# Varying a nanobody against the histidine kinase FilI

The surface this nanobody covers is a mix of strand, loop and helix, with hydrophobic side chains among charged and polar ones. It belongs to FilI, the methanogenesis regulatory histidine kinase of Methanothrix harundinacea.

Target sequence: RDRLLSASAAASYSLLVNYDIDQIIIDVLQLLGEAVEADRAYIFENQTVDGEVLMSQRYEWTKGEVEPQINNPVLQSLPYHPDSSTFYEIISRGRPYVGLVKDLPESERAYLAPQGIVSILIVPIFVEDRLWGFIGFDDCHRERFWSNGEISVLQVAAGSIGGAFIR

Starting nanobody: DVQLVESGGGLVQPGGSLRLSCAASGFTFSRYHMGWFRQAPGKEREFIGAISYSGGGTHYEVSEKGRFTISRDNSKNTLYLQMNSLRPEDTAVYYCAASKKWTEYHEYDYWGQGTLVTVSS

Computed backbone of the complex, before any changes:
């Protein structure tokens, strides 16, 4: 936890002082991903197309031999499926979406399971009270539990990331 | 009907060990995550830890220096809690519980009646 707090503080400082936001976001994902011992960390951005909110992966960090998903076309302009899943409802209210992939609705399992994800944590990113997107963390090997302490620190980090996107 | 029945409680000397069992019936045990809780007299119920449906994941809330170990045997529909190096402050009623969710808040669907563990000279 102290390691994660330190990583969150370092990420916030980096977001304030640097001009190349794409590279800084990748460095932040590495800091946070390593601190929580995840296999992947990533950021999705929302887009509204003809009144529908879609999500697209914009950034990714992977640990070691874990297969990257940054070039996976399934993860671009992906609908939230609000009629068959509570995912959008939960994160749009500022709550994390977390658990084992096998316990999630089919609409999420369809794109999460092929990525090899066993356990997932999603923390929403808000910009000016609007759900801009989210940061996510994968464990691809174990039925990993995500503690309330880890989630709380990552919610603060997500706020810092949201602040950087305003700029 | 769903039943969770704890057993193995009793009186034990400080420094001793106990293994608690939780026998499950009335639901598909292997599809549920399981947890252990305890409640000491006059205190709120305390989460000890949980084990995933397959047994592949475990989580322990209280840092007891590894004194407690949660395991399960899905072929016997039984959950276990191994408690070592017991102390008087471990005196409590111990409960098992079952949940479909491996997430925050640990909302548990089914609960046992509890088994009393007393650690005293």
């Amino acid at each position: 936890r102290d390691r994660l707090l330190s990583a969150s503080a370092a990420a916030s400082y980096s977001l304030l002082v640097n001009y190349d936001i794409d590279q800084i976001i990748i460095d932040v994902l590495q800091l946070l991903g390593e601190a929580v011992e995840a296999d992947r960390a990533y950021i999705f951005e929302n887009q509204t197309v003809d009144g529908e909110v879609l999500m697209s992966q914009r950034y990714e960090w992977t640990k070691g031999e874990v297969e990257p998903q940054i070039n996976n076309p399934v993860l671009q302009s992906l609908p939230y499926h609000p009629d068959s899943s509570t995912f959008y409802e939960i994160i749009s209210r500022g709550r994390p979406y977390v658990g084992l992939v096998k316990d999630l609705p089919e609409s999420e399992r369809a794109y999460l399971a092929p990525q090899g994800i066993v356990s997932i944590l999603i923390v929403p990113i808000f910009v000016e009270d609007r759900l801009w997107g989210f940061i996510g963390f994968d464990d691809c090997h174990r039925e990993r539990f995500w503690s309330n302490g880890e989630i709380s620190v990552l919610q603060v980090a997500a706020g810092s990331i949201g602040g950087a996107f305003i700029r | 009907d769903v039943q969770l029945v704890e057993s193995g409680g009793g009186l034990v000397q400080p420094g001793g060990s106990l293994r608690l069992s939780c026998a499950a019936s009335g639901f598909t045990f292997s599809r549920y995550h399981m947890g252990w809780f305890r409640q000491a007299p006059g205190k709120e119920r305390e989460f000890i830890g949980a084990i995933s449906y397959s047994g592949g994941g475990t989580h322990y809330e209280v840092s007891e220096k590894g004194r407690f170990t949660i395991s399960r045997d899905n072929s016997k529909n039984t959950l276990y809690l191994q408690m070592n190096s017991l102390r008087p402050e471990d005196t409590a009623v111990y409960y098992c519980a079952a949940s479909k969710k491996w997430t925050e808040y640990h909302e548990y669907d089914y609960w046992g009646q509890g088994t009393l563990v007393t650690v005293s000279s």

Every structure and every effect on binding here is computed, not measured. Residues are numbered sequentially along each chain, not by an antibody scheme.

## Trp102→Leu

Can leucine stand in for the tryptophan in the binder's CDR3?

Prediction: Computed binding goes down. Trp102 rests against target Leu100 and Phe145 and hydrogen-bonds to the backbone of target Glu143. The leucine candidate cannot be placed reliably, so its contacts are unknown. The start remains the running best.

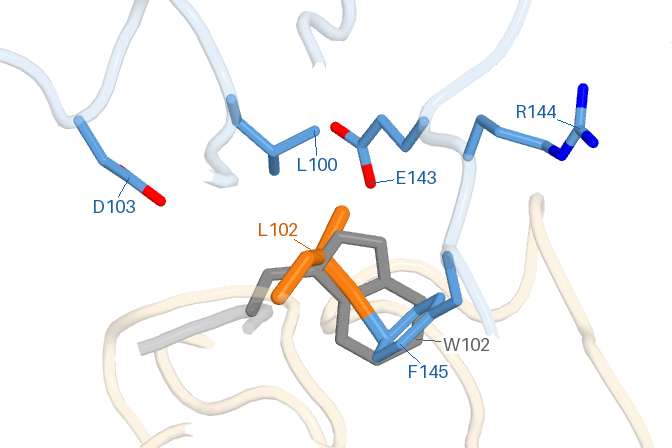
Trp102→Leu, with the old side chain gray, the new one orange, and target residues including Leu100, Glu143 and Phe145 blue. Here and below, any dashes link polar atoms that lie close in one sampled model; the text goes by what most predictions agree on, which may be fewer bonds.

## Tyr53→Asp

What happens when a CDR2 ring gives way to a small acid?

Prediction: The mutation is predicted to be beneficial. Tyr53 lies against target Leu100 and Lys102, whereas aspartate forms a salt bridge with that lysine. The pairing presumably outweighs repulsion from the target's nearby Asp103 and Glu143. Asp53 is carried forward.

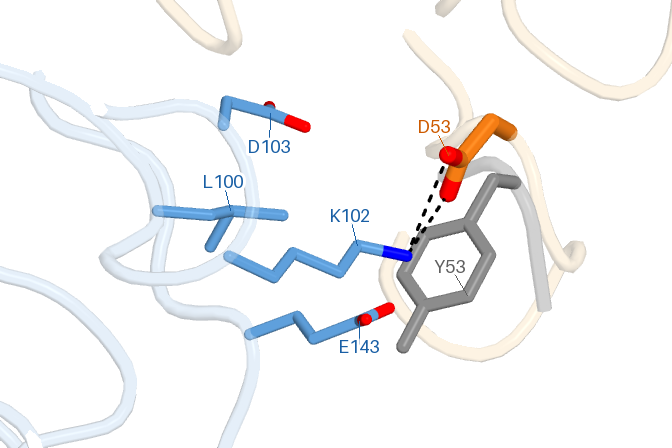
Tyr53→Asp with target Leu100, Lys102, Asp103 and Glu143.

## Trp102→Val

How does valine fare at binder position 102?

Prediction: This candidate is expected to be a weaker binder than the running best. Valine still touches target Leu100 and Phe145, but tryptophan's hydrogen bonds to the target backbone at Glu143 and Arg144 disappear, and the nanobody shifts. Hydrophobic contact alone seems insufficient, and Trp102 stays.

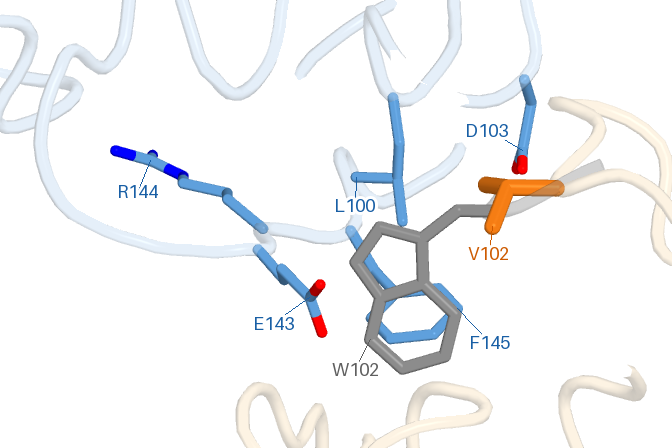
Trp102→Val with target Leu100, Glu143, Arg144 and Phe145.

## His59→Tyr

Does it matter which ring sits at position 59 in CDR2?

Prediction: With tyrosine, the nanobody is more likely to bind, by the model. Histidine contacts target Phe145; tyrosine keeps that contact and also reaches target Ser147. The extra coverage may explain the gain. Tyr59 joins the running best.

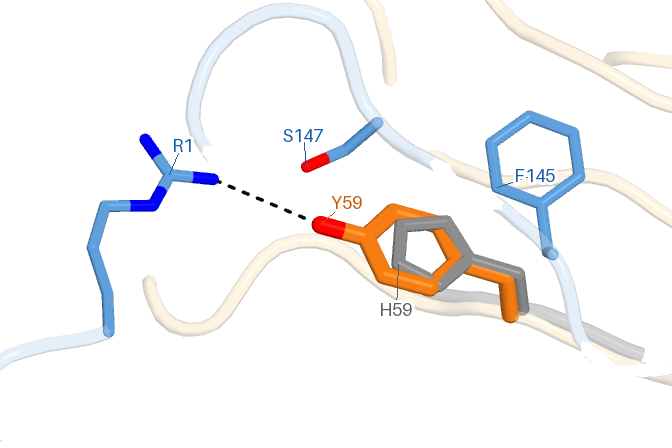
His59→Tyr with target Phe145 and Ser147.

## Tyr105→Trp

What does a larger aromatic side chain do in CDR3?

Prediction: The change is predicted to be neutral. Tryptophan keeps tyrosine's contacts with target Pro96 and Ile151 and adds packing against Asn148 and Gln155. Elsewhere, hydrogen bonds form to target Ser147 and Asn148 while others to Glu143 and Arg144 break, perhaps an even trade. Tyr105 stays.

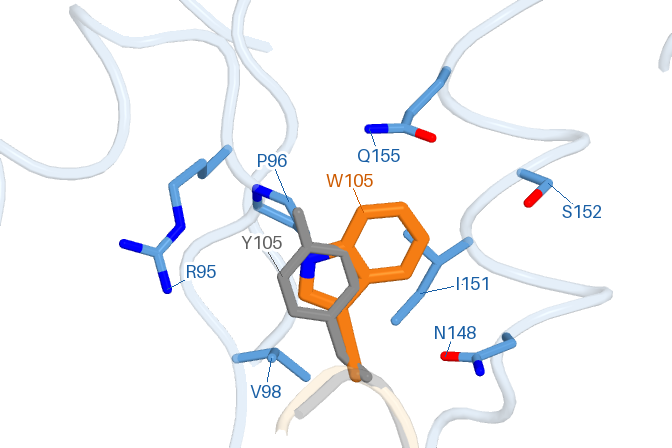
Tyr105→Trp with target Pro96, Asn148, Ile151 and Gln155.

## His106→Phe

And if the next CDR3 residue becomes phenylalanine?

Prediction: Computed binding goes up. Histidine has no consistent partner, while phenylalanine settles against target Val98. This nonpolar pairing apparently more than repays a few contacts lost elsewhere, including binder Ser54's hydrogen bond to target Glu143. Phe106 is kept.

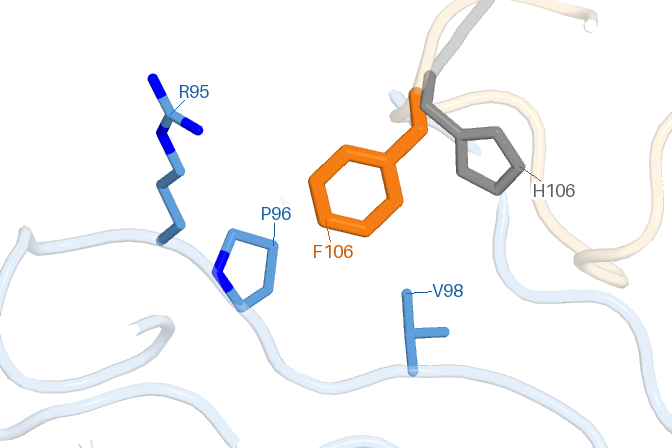
His106→Phe with target Arg95, Pro96 and Val98.

## Glu104→Asn

What follows when a shorter, uncharged amide replaces this CDR3 acid?

Prediction: The mutation is predicted to be severely damaging. Glutamate fits against target Phe145 and Asn148 and hydrogen-bonds to the latter's backbone. Asparagine touches target Val98 and Ile151 instead, and losing that backbone bond is a plausible cause. The running best is unchanged.

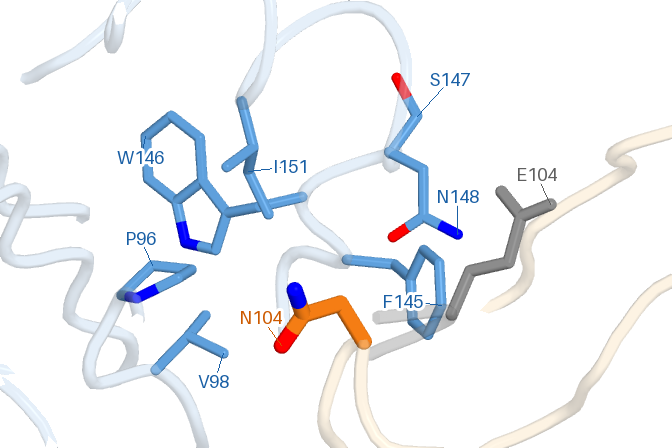
Glu104→Asn with target Val98, Phe145, Asn148 and Ile151.

## Glu104→Trp

How about tryptophan at the same position?

Prediction: This candidate is far less likely to bind, by the model. The ring spreads across target Pro96, Ser147, Asn148 and Ile151 but lacks glutamate's backbone bond, and binder Trp102 loses its hold on target Glu143. Broader packing appears to be no substitute, and the mutation is dropped.

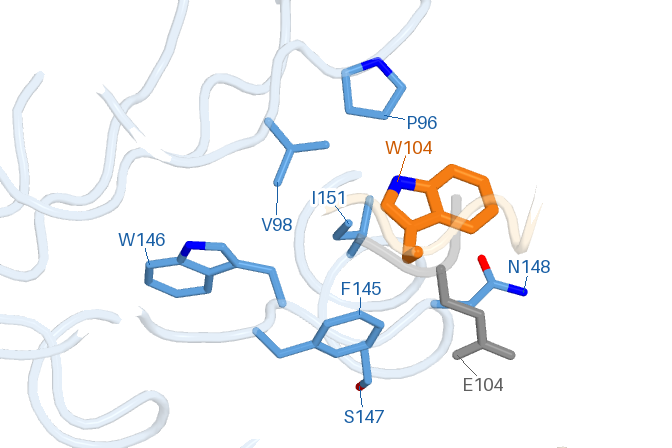
Glu104→Trp with target Pro96, Ser147, Asn148 and Ile151.

## Gly57→Asp

What comes of putting aspartate in place of this CDR2 glycine?

Prediction: Computed binding goes down sharply. Glycine's backbone hydrogen-bonds to target Glu143. Aspartate loses that bond, and its short side chain holds a negative charge beside the same glutamate, probably repelling it. Gly57 stays.

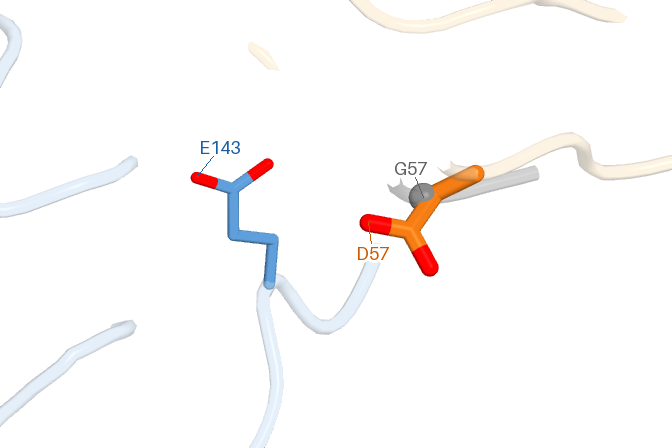
Gly57→Asp with target Glu143.

## Gly56→His

How does the neighbouring glycine respond to becoming histidine?

Prediction: The mutation is predicted to be tolerated, with little change either way. Both residues only graze target Glu143, which suggests that this position contributes little directly. The running best keeps Gly56.

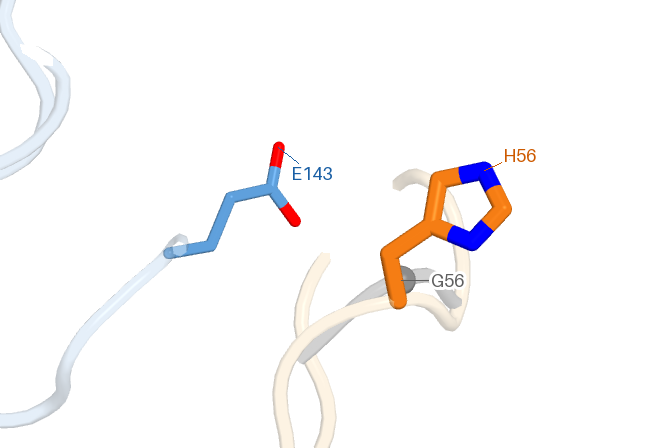
Gly56→His with target Glu143.

## Gly57→Glu

Back at binder position 57, what does glutamate do?

Prediction: Computed binding is about level with the running best. Glycine's backbone bond is lost again, but glutamate lies along target Glu143 and forms a salt bridge with target Arg142. Its extra length may allow a compensation that aspartate misses. The mutation is not adopted.

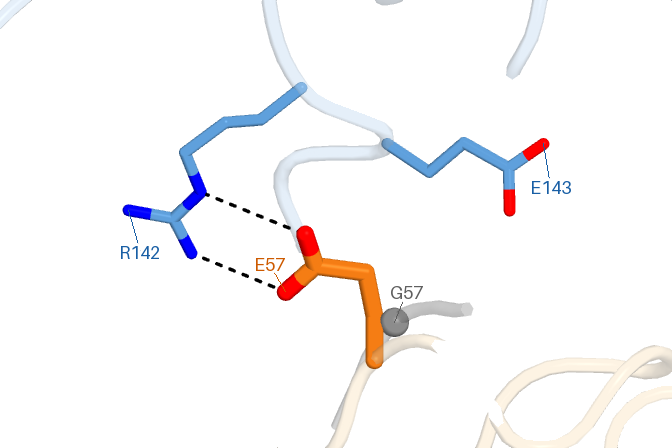
Gly57→Glu with target Arg142 and Glu143.

## Glu104→Asp

What if the acid at binder position 104 is one carbon shorter?

Prediction: This candidate is expected to be a stronger binder. Aspartate keeps glutamate's packing against target Phe145 and Asn148 and its backbone bond, so its own contacts do not explain the gain. Its neighbours might: binder Tyr105 trades a hydrogen bond with target Asn148 for one with Gln155, and binder Phe106 now meets target Pro96. Asp104 is carried forward.

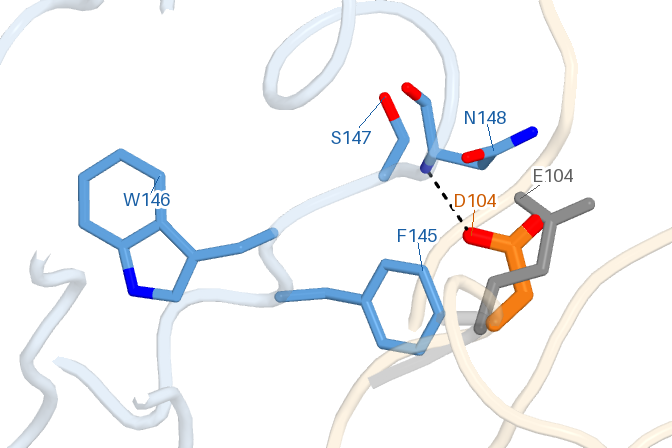
Glu104→Asp with target Phe145, Trp146, Ser147 and Asn148.

## Tyr59→Thr

How does threonine compare with tyrosine in CDR2?

Prediction: It is predicted to be highly deleterious. Tyr59 covers target Phe145 and Ser147, and threonine may be too short to do so, though no dependable structure emerges to confirm this. Tyr59 stays.

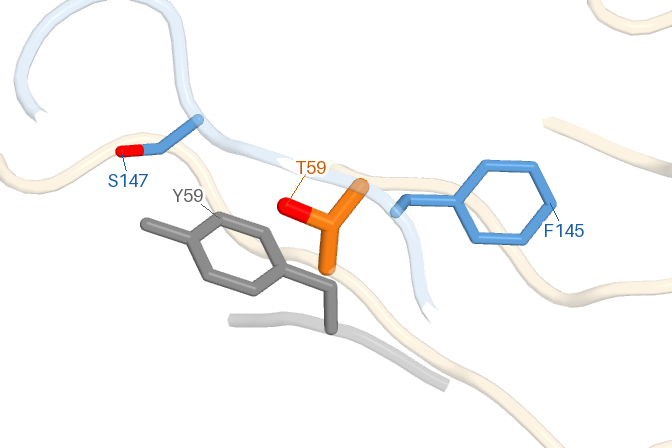
Tyr59→Thr with target Phe145 and Ser147.

## Tyr105→Ile

What does a branched, nonpolar side chain do at binder position 105?

Prediction: A much weaker binder is expected. Isoleucine still touches target Asn148 and Ile151 but gives up tyrosine's contact with Pro96 and hydrogen bond to Gln155. Binder Phe106 also leaves target Pro96. Since tryptophan is tolerated, a broad ring seems to matter. Tyr105 is retained.

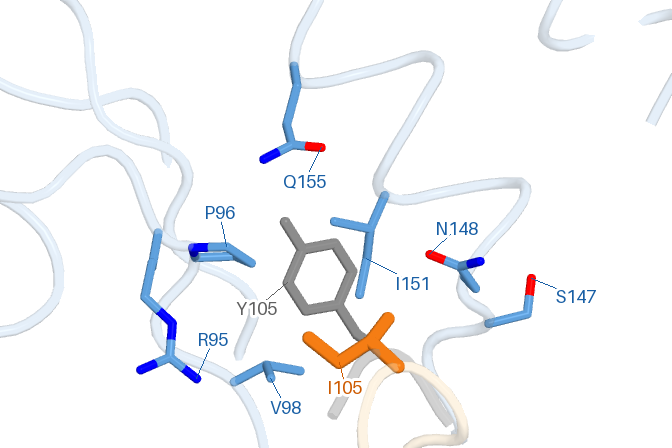
Tyr105→Ile with target Pro96, Asn148, Ile151 and Gln155.

## Tyr53→Asp, His59→Tyr, Glu104→Asp and His106→Phe together

The overall best carries these four mutations and is expected to be a far stronger binder than the start, with a confidently modelled interface.

Final nanobody: DVQLVESGGGLVQPGGSLRLSCAASGFTFSRYHMGWFRQAPGKEREFIGAISDSGGGTYYEVSEKGRFTISRDNSKNTLYLQMNSLRPEDTAVYYCAASKKWTDYFEYDYWGQGTLVTVSS

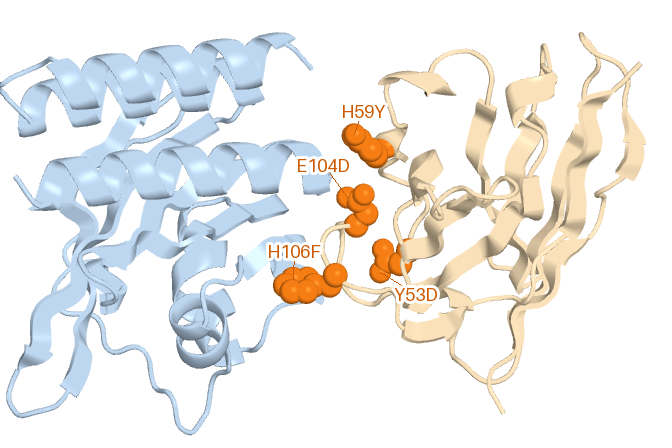
The final complex, with the target pale blue, the binder pale orange and side chains that differ from the start as orange spheres.

So what does FilI want from a binder? The predictions favor aromatic rings around its Phe145, supplied by binder Phe47, Tyr59 and Trp102, with the tryptophan also bonding to the target backbone. They favor further rings at binder positions 105 and 106, over target Pro96 and its surroundings.

They also favor precisely placed acids: binder Asp53 opposite target Lys102, and an acid at binder position 104, preferably aspartate, by the backbone of target Asn148. Glycine suits binder position 57, with glutamate an even alternative. By the model, the binder should avoid smaller, nonaromatic side chains at 59, 102 and 105, asparagine or tryptophan at 104, and aspartate at 57.